Engineer: Our target is a thiamine-binding protein domain-containing protein, and the site spans strands, loops and part of a helix. The binder is a 94-residue minibinder.

Target sequence: MPIAELTVVPLGTKETSLSKYVADCHQILKEQDKVEYQLTPMGTVLEGDLEDIFAITQKMHEVPFENGALRVTTSLKIDDRRDKKGSMKQKLDSVESKLK

Starting binder: GITLLSTEVMKEEGFLEIKFFFQDDKRNLYNMIIVVEDDGIWQLIQTSQDAKTGELDYNLYNLPELEGIDVDKKSVQELRDILKDFSIKFLENQ

The predicted pose of the binder on its target:
């Protein structure tokens, strides 16, 4: 299951409280059940299918613009581990090699 | 004092984003993201977490004190050192 760290940073904005941007992003996360999440001081940790992570990232990226920001820098770091399936298949193939 | 736990840097022509993660001696946590773009305007996005309550707080600051720094004329290491010292002093003065 992919795990990601998401940070959405409003830039070049007037002096608006960041608490509203964070609250609106948190509401987006609370209103869906496809992606598990945790707010941390370093950002938001996400766990879910890759397509769902991208979709929710796009929604959260828009929040600062909807609240008057004029520029947003968004960082998404994805750890997508799939080698466990490959390892099981390789072991099964190795056992089957005794066909001679 | 204030302990630096991690640093991340992204630097391109006319652009810098540096993230410092600090802990103070009361174990509060601070994620400080300092950004400058080609307009020369420096900003700090600070997320803090209270060690006792776990409460998160989010602040945006303009940093006119940094306007003399040209990111294209300094190495990543020079920028990291300058901005780390600035960030520590900023936290100490809050």

What meets what?

Analyst: Binder strands lie across target V9, L11 and R71, the helical L18 and V22, and the stretch from L39 to M42. Every structure and effect on binding here is a computed judgment about the interface, with nothing measured. Each round mutates the best binder so far, called the template.

Engineer: Take E37K+I45D. Binder E37, on strand 3, forms a salt bridge with target R71, and I45, on strand 4, touches target V9. Does the pair cost us binding?

Analyst: Yes, a loss is predicted, so the template stays. The variant cannot be placed reliably on the target. Lysine may repel the arginine, and aspartate may be costly to bury beside valine, but their effects cannot be separated.

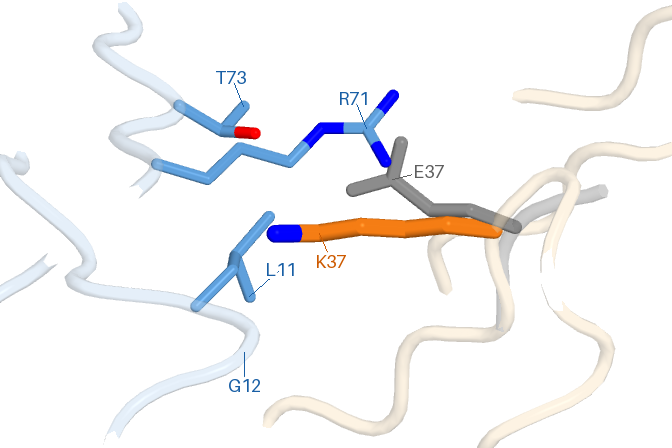
E37K laid onto the earlier pose, with the old side chain gray, the new one orange, and target L11, G12, R71 and T73 blue. Only one of the repeated predictions is pictured each time, with dashes for its possible hydrogen bonds; some don't hold up in repeat predictions, and the text doesn't count them.

Engineer: Binder E17, on strand 2, grazes target T73, while L60, on strand 5, rests against target T13 and L18. Is E17T+L60S predicted to weaken or strengthen the grip?

Analyst: Neither; the predicted grip is essentially unchanged, and we keep the template. Binder T17 has no lasting contact. S60 still touches target L18 and makes a backbone-to-backbone hydrogen bond with target T16, which may offset the lost nonpolar surface.

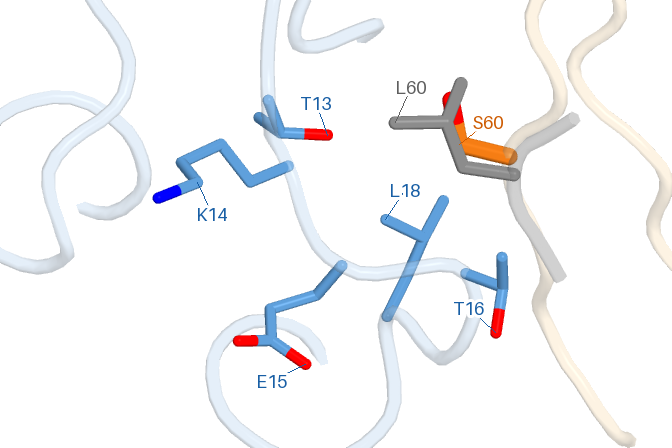
L60S beside target T13, K14, E15, T16 and L18.

Engineer: Binder N31, on strand 3, hydrogen-bonds to the backbone of target P41. Would one expect N31E to bind less well than the template?

Analyst: Yes, much weaker binding is predicted, so it is dropped. No dependable pose emerges. Proline's backbone can only accept a hydrogen bond, so the likely problem is exchanging asparagine's donor amide for a carboxylate that cannot donate.

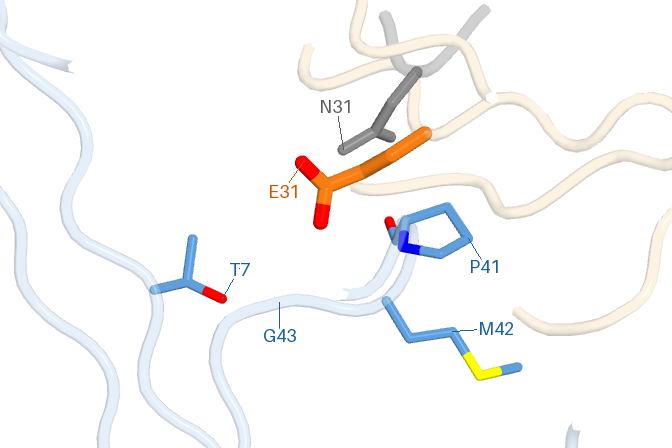
N31E with target T7, P41, M42 and G43.

Engineer: What about the shorter N31D, at that same hydrogen bond to target P41? Worth it?

Analyst: Probably not; binding is predicted to fall, and N31 stays. The placement is again uncertain. Aspartate is nearly the size of asparagine, which suggests that the missing donor or added charge matters even without extra length.

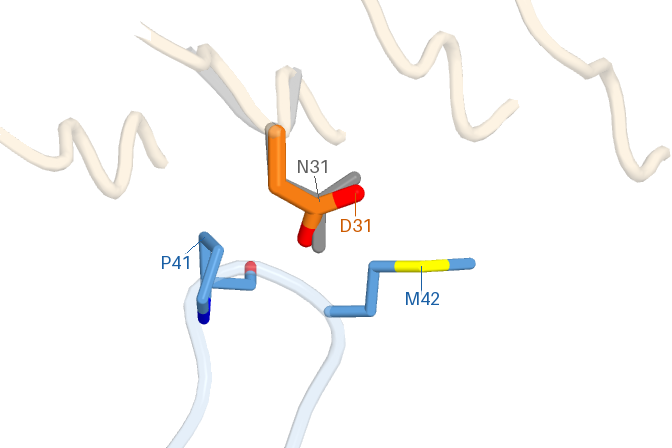
N31D next to target P41 and M42.

Engineer: Binder I34, on strand 3, has no consistent contact with the target. How does I34L stack up against the template?

Analyst: Ahead in predicted binding, so it becomes the template. L34 also stays off the target, but contacts change elsewhere. Binder F15 meets target L11, E17 meets target T73, and E37 hydrogen-bonds to the backbone of target G12 in place of binder Q43. Close packing is lost between E37 and target R71, and between I45 and target V9. The benefit may come indirectly, from how the strands settle.

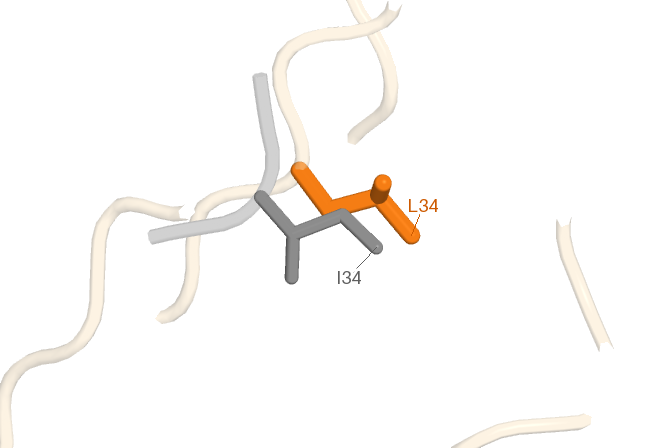
I34L, with no target residue near enough to draw.

Engineer: Binder E17 now lies against target T73. Does E17D cost us anything?

Analyst: Yes, predicted binding drops, so we keep E17. The shorter aspartate only brushes target T73, and the previous rearrangement largely reverses, including the contact of binder F15 with target L11. Reach may matter at this position.

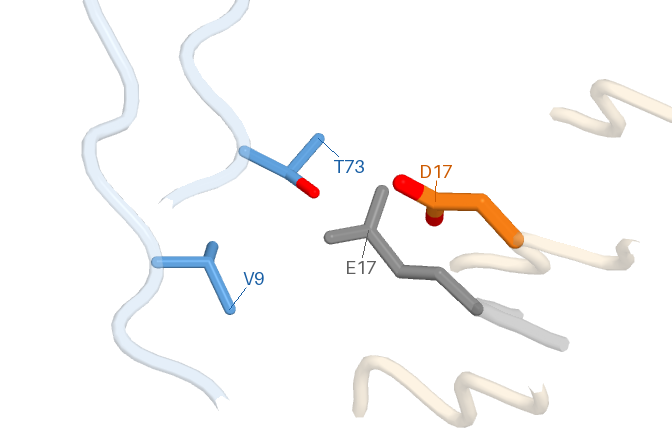
E17D near target V9 and T73.

Engineer: Binder D57, on strand 5, makes no sustained target contact. Is D57T expected to loosen or tighten the grip?

Analyst: It tightens the modelled grip and is carried forward. T57 does not engage the target either, though binder E17 now hydrogen-bonds to target T73 instead of simply resting against it. Threonine generally suits strands better than aspartate, so it may steady its interface neighbors, binder L56 and Y58.

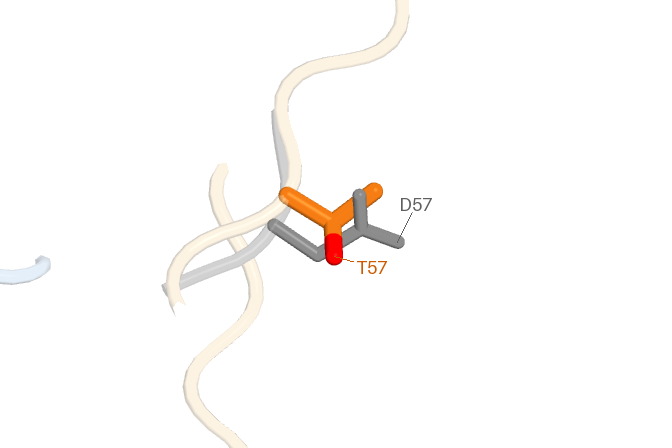
D57T, with no target residue within drawing range.

Engineer: In this template, binder L60 touches target L18. Is weaker binding predicted for L60F?

Analyst: Yes, far weaker binding is predicted, and L60 stays. Phenylalanine touches target T13, T16 and L18 and makes a backbone hydrogen bond with T16, while binder E17 loses its bond to target T73. Those contacts do not readily explain so large a drop; the ring may fit awkwardly beside the loop.

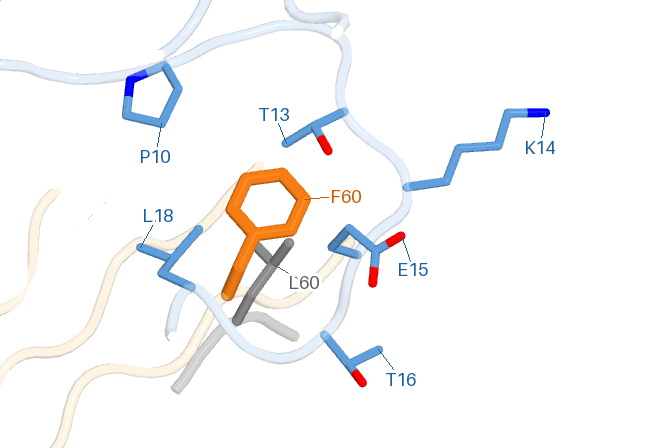
L60F among target P10, T13, K14, E15, T16 and L18.

Engineer: Consider T47L, on strand 4, where the binder's threonine sits against target P41. Is it worth making?

Analyst: Probably not; a large fall in binding is predicted, so the template stands. There is no trustworthy pose to inspect. Threonine branches at its beta carbon and leucine one carbon farther out, a shape that may suit neither the strand nor the space beside the proline.

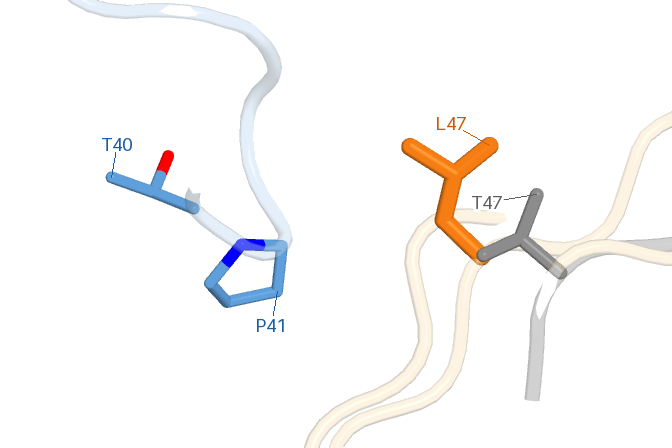
T47L with target T40 and P41.

Engineer: Binder Y58, on strand 5, leans on L18 and V22 of the target helix. How does Y58K compare with the template?

Analyst: Far behind on predicted binding, so Y58 is retained. The variant's position on the target is unresolved. Lysine probably cannot replace a broad ring over these nonpolar side chains, and its charge favors water.

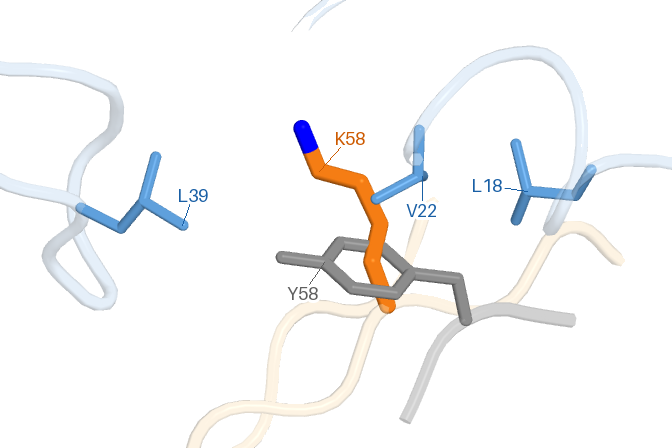
Y58K facing target L18, V22 and L39.

Engineer: On strand 2, binder F15 contacts target L11 and R71, and E17 hydrogen-bonds to target T73. Is there a binding cost to F15L+E17K?

Analyst: Yes, binding is predicted to weaken, and neither mutation is kept. L15 touches target L11 and T73, while K17 bonds to target S75. The backbone of binder G14 gains a bond to target R71, but binder M10 loses contact with target T73. The missing ring or the reversed charge could be responsible.

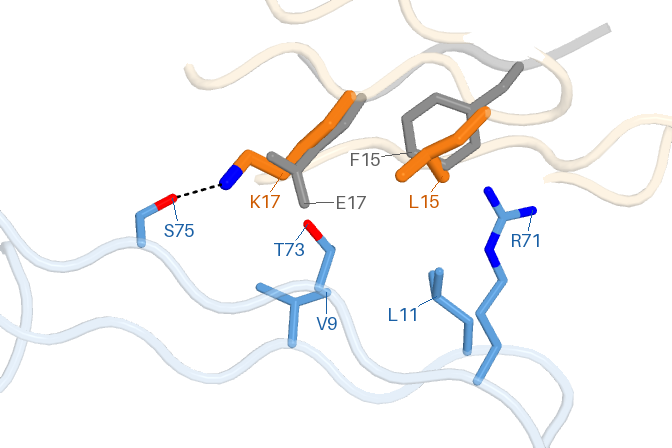
F15L+E17K with target V9, L11, R71, T73 and S75.

Engineer: Binder F21, also on strand 2, covers target P41 and M42. Is F21V expected to strengthen or weaken the hold?

Analyst: It greatly weakens the predicted hold, so F21 stays. Valine reaches only target M42. Binder N31 gains contact with target P41, and E17 loses its bond to target T73. Valine seems too small to span both loop residues.

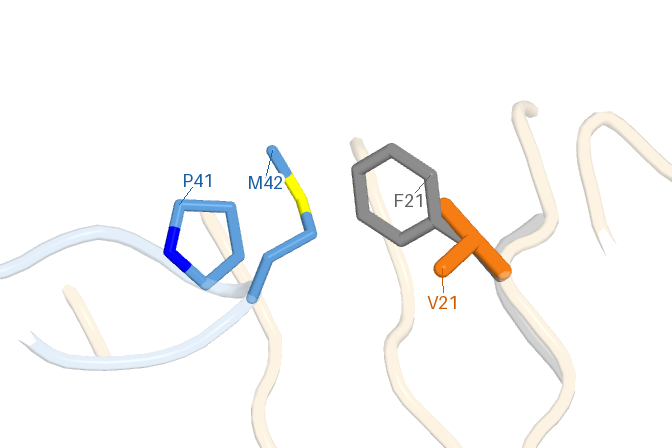
F21V beside target P41 and M42.

Engineer: Back to binder T47, which rests on target P41. Should we expect T47I to bind less well than the template?

Analyst: No, better binding is expected, and T47I joins the template. Isoleucine keeps the proline contact, although binder M10 eases away from target T73. Unlike leucine, isoleucine shares threonine's beta branching, so it plausibly preserves the fit while adding nonpolar surface against the proline ring.

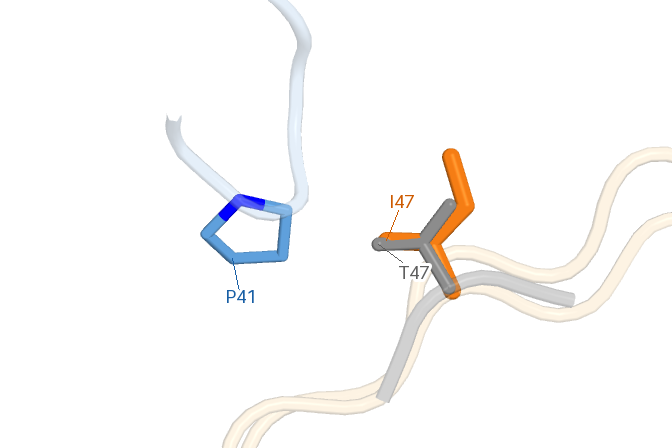
T47I next to target P41.

Engineer: How about F21L, replacing the binder's ring over target P41 and M42 with leucine? Worth it?

Analyst: Probably not; predicted binding falls steeply, and the template is unchanged. Like valine, leucine keeps target M42 and loses P41, though binder M10 regains target T73. Together, the two substitutions suggest that being nonpolar is insufficient here without the ring's breadth.

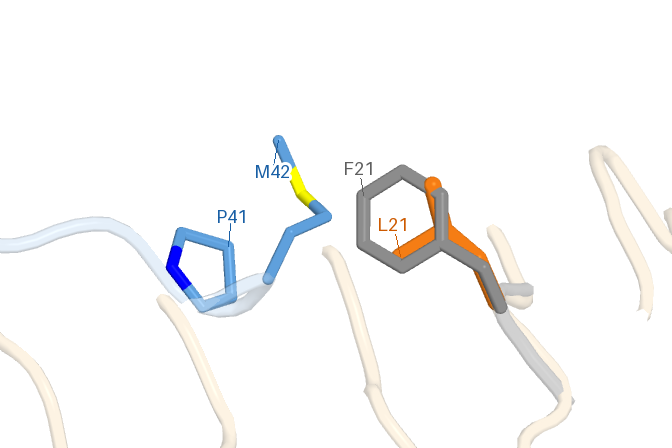
F21L beside target P41 and M42.

Engineer: Binder M10, on strand 1, only skims target T73, to which E17 is hydrogen-bonded. Where does M10Q+E17L stand against the template?

Analyst: Ahead on computed binding, so both are carried forward. Q10 takes over the bond to target T73, and L17 settles against target V9. The backbone of binder E13 bonds to target R71, while E37 loses that salt bridge and touches target L11. Binder I33 leaves target V9. The pair may divide polar and nonpolar work more effectively, but neither mutation can be credited alone.

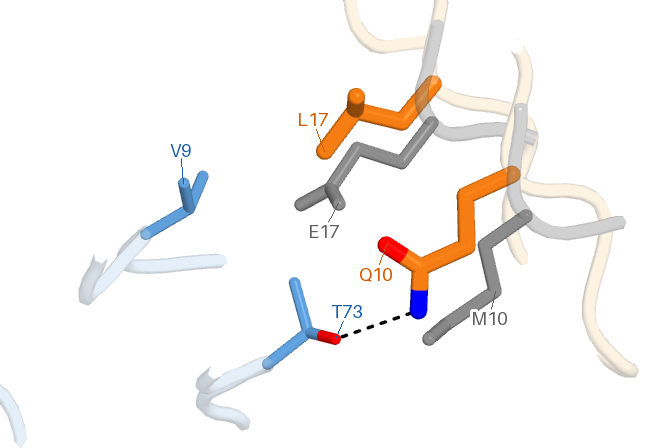
M10Q+E17L with target V9 and T73.

Engineer: Binder N31 bonds to the backbone of target P41, and L56, on strand 5, lies across target L39, T40 and P41. Does N31E+L56A cost us binding?

Analyst: Yes, a large loss is predicted, and the pair is discarded. E31 touches target P41 without the hydrogen bond, and A56 merely grazes target H26. The pose shifts, separating binder V35, I45 and L60 from target L11, L18 and T16, respectively. N31E alone is already damaging in an earlier template, so alanine's share is unclear.

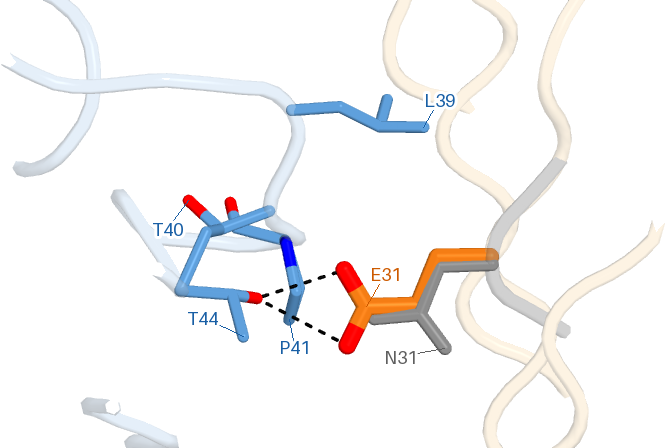
N31E with target L39, T40, P41 and T44, the old binder laid onto the new pose.

Engineer: Binder F15 now contacts target L11, R71 and T73, and L60 contacts target T16 and L18. Does F15I+L60Y weaken or strengthen the modelled grip?

Analyst: It weakens the predicted grip, so the template holds. I15 keeps target L11 and R71 but misses T73, and Y60 touches target E15 and L18. Binder E37 loses target L11, and I45 loses target L18. Reduced coverage at 15 or extra bulk at 60 could explain it.

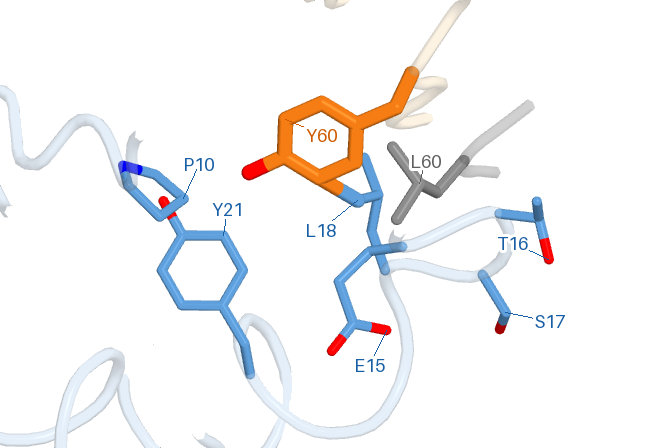
L60Y among target P10, E15, T16, S17, L18 and Y21.

Engineer: Binder N59, on strand 5, makes only glancing contact with target L18. Is poorer binding expected from N59Q?

Analyst: No, comparable binding is expected, and N59 stays. Glutamine's contact with target L18 is just as marginal, so the longer amide appears to add little.

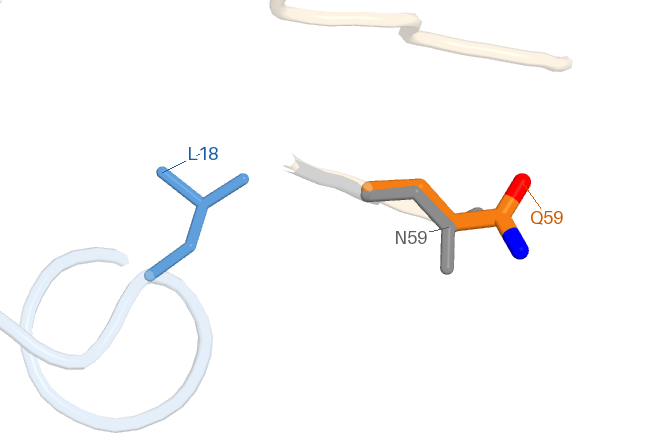
N59Q near target L18.

Engineer: Which design comes out best overall?

Analyst: The one carrying M10Q+E17L+I34L+T47I+D57T. Its predicted binding is far better than the starting binder's, and its interface is modelled with confidence.

Final binder: GITLLSTEVQKEEGFLLIKFFFQDDKRNLYNMILVVEDDGIWQLIQISQDAKTGELTYNLYNLPELEGIDVDKKSVQELRDILKDFSIKFLENQ

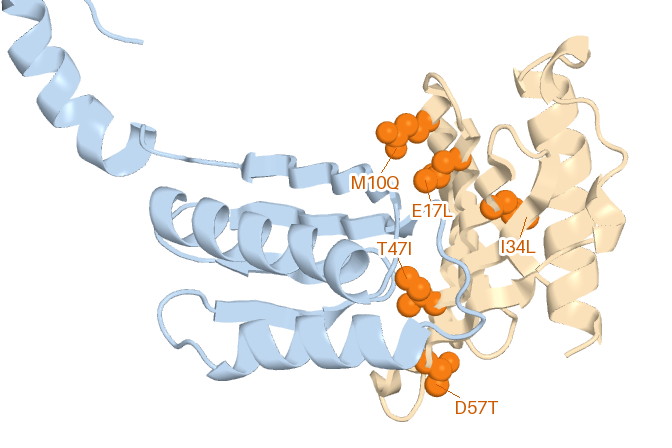
The whole final complex, with the target pale blue, the binder pale orange and side chains that differ from the start as orange spheres.

Engineer: So what does this target want from a binder?

Analyst: The predictions favor a closely fitted surround for target P41. On the binder, that means an aromatic F21 spanning target P41 and M42, a neutral donor at N31 for the proline's backbone, and a nonpolar, beta-branched I47. Binder L29, Q49 and L56 complete that patch.

Against the target helix, they favor the ring of binder Y58 over target L18 and V22, with aliphatic I45 and L60 alongside. Over the target strands, the favored combination is binder F15 on target L11, R71 and T73, nonpolar L17 on target V9, and polar Q10 bonding to target T73, though that evidence comes mostly from paired mutations. Binder L34 and T57 suggest that strand positions off the interface can help too.

The predictions argue against acids at binder position 31, smaller aliphatic residues at 21, leucine at 47, lysine at 58, aspartate at 17 and probably aromatic rings at 60. Shape appears to count as much as polarity, and extra contacts do not guarantee better predicted binding.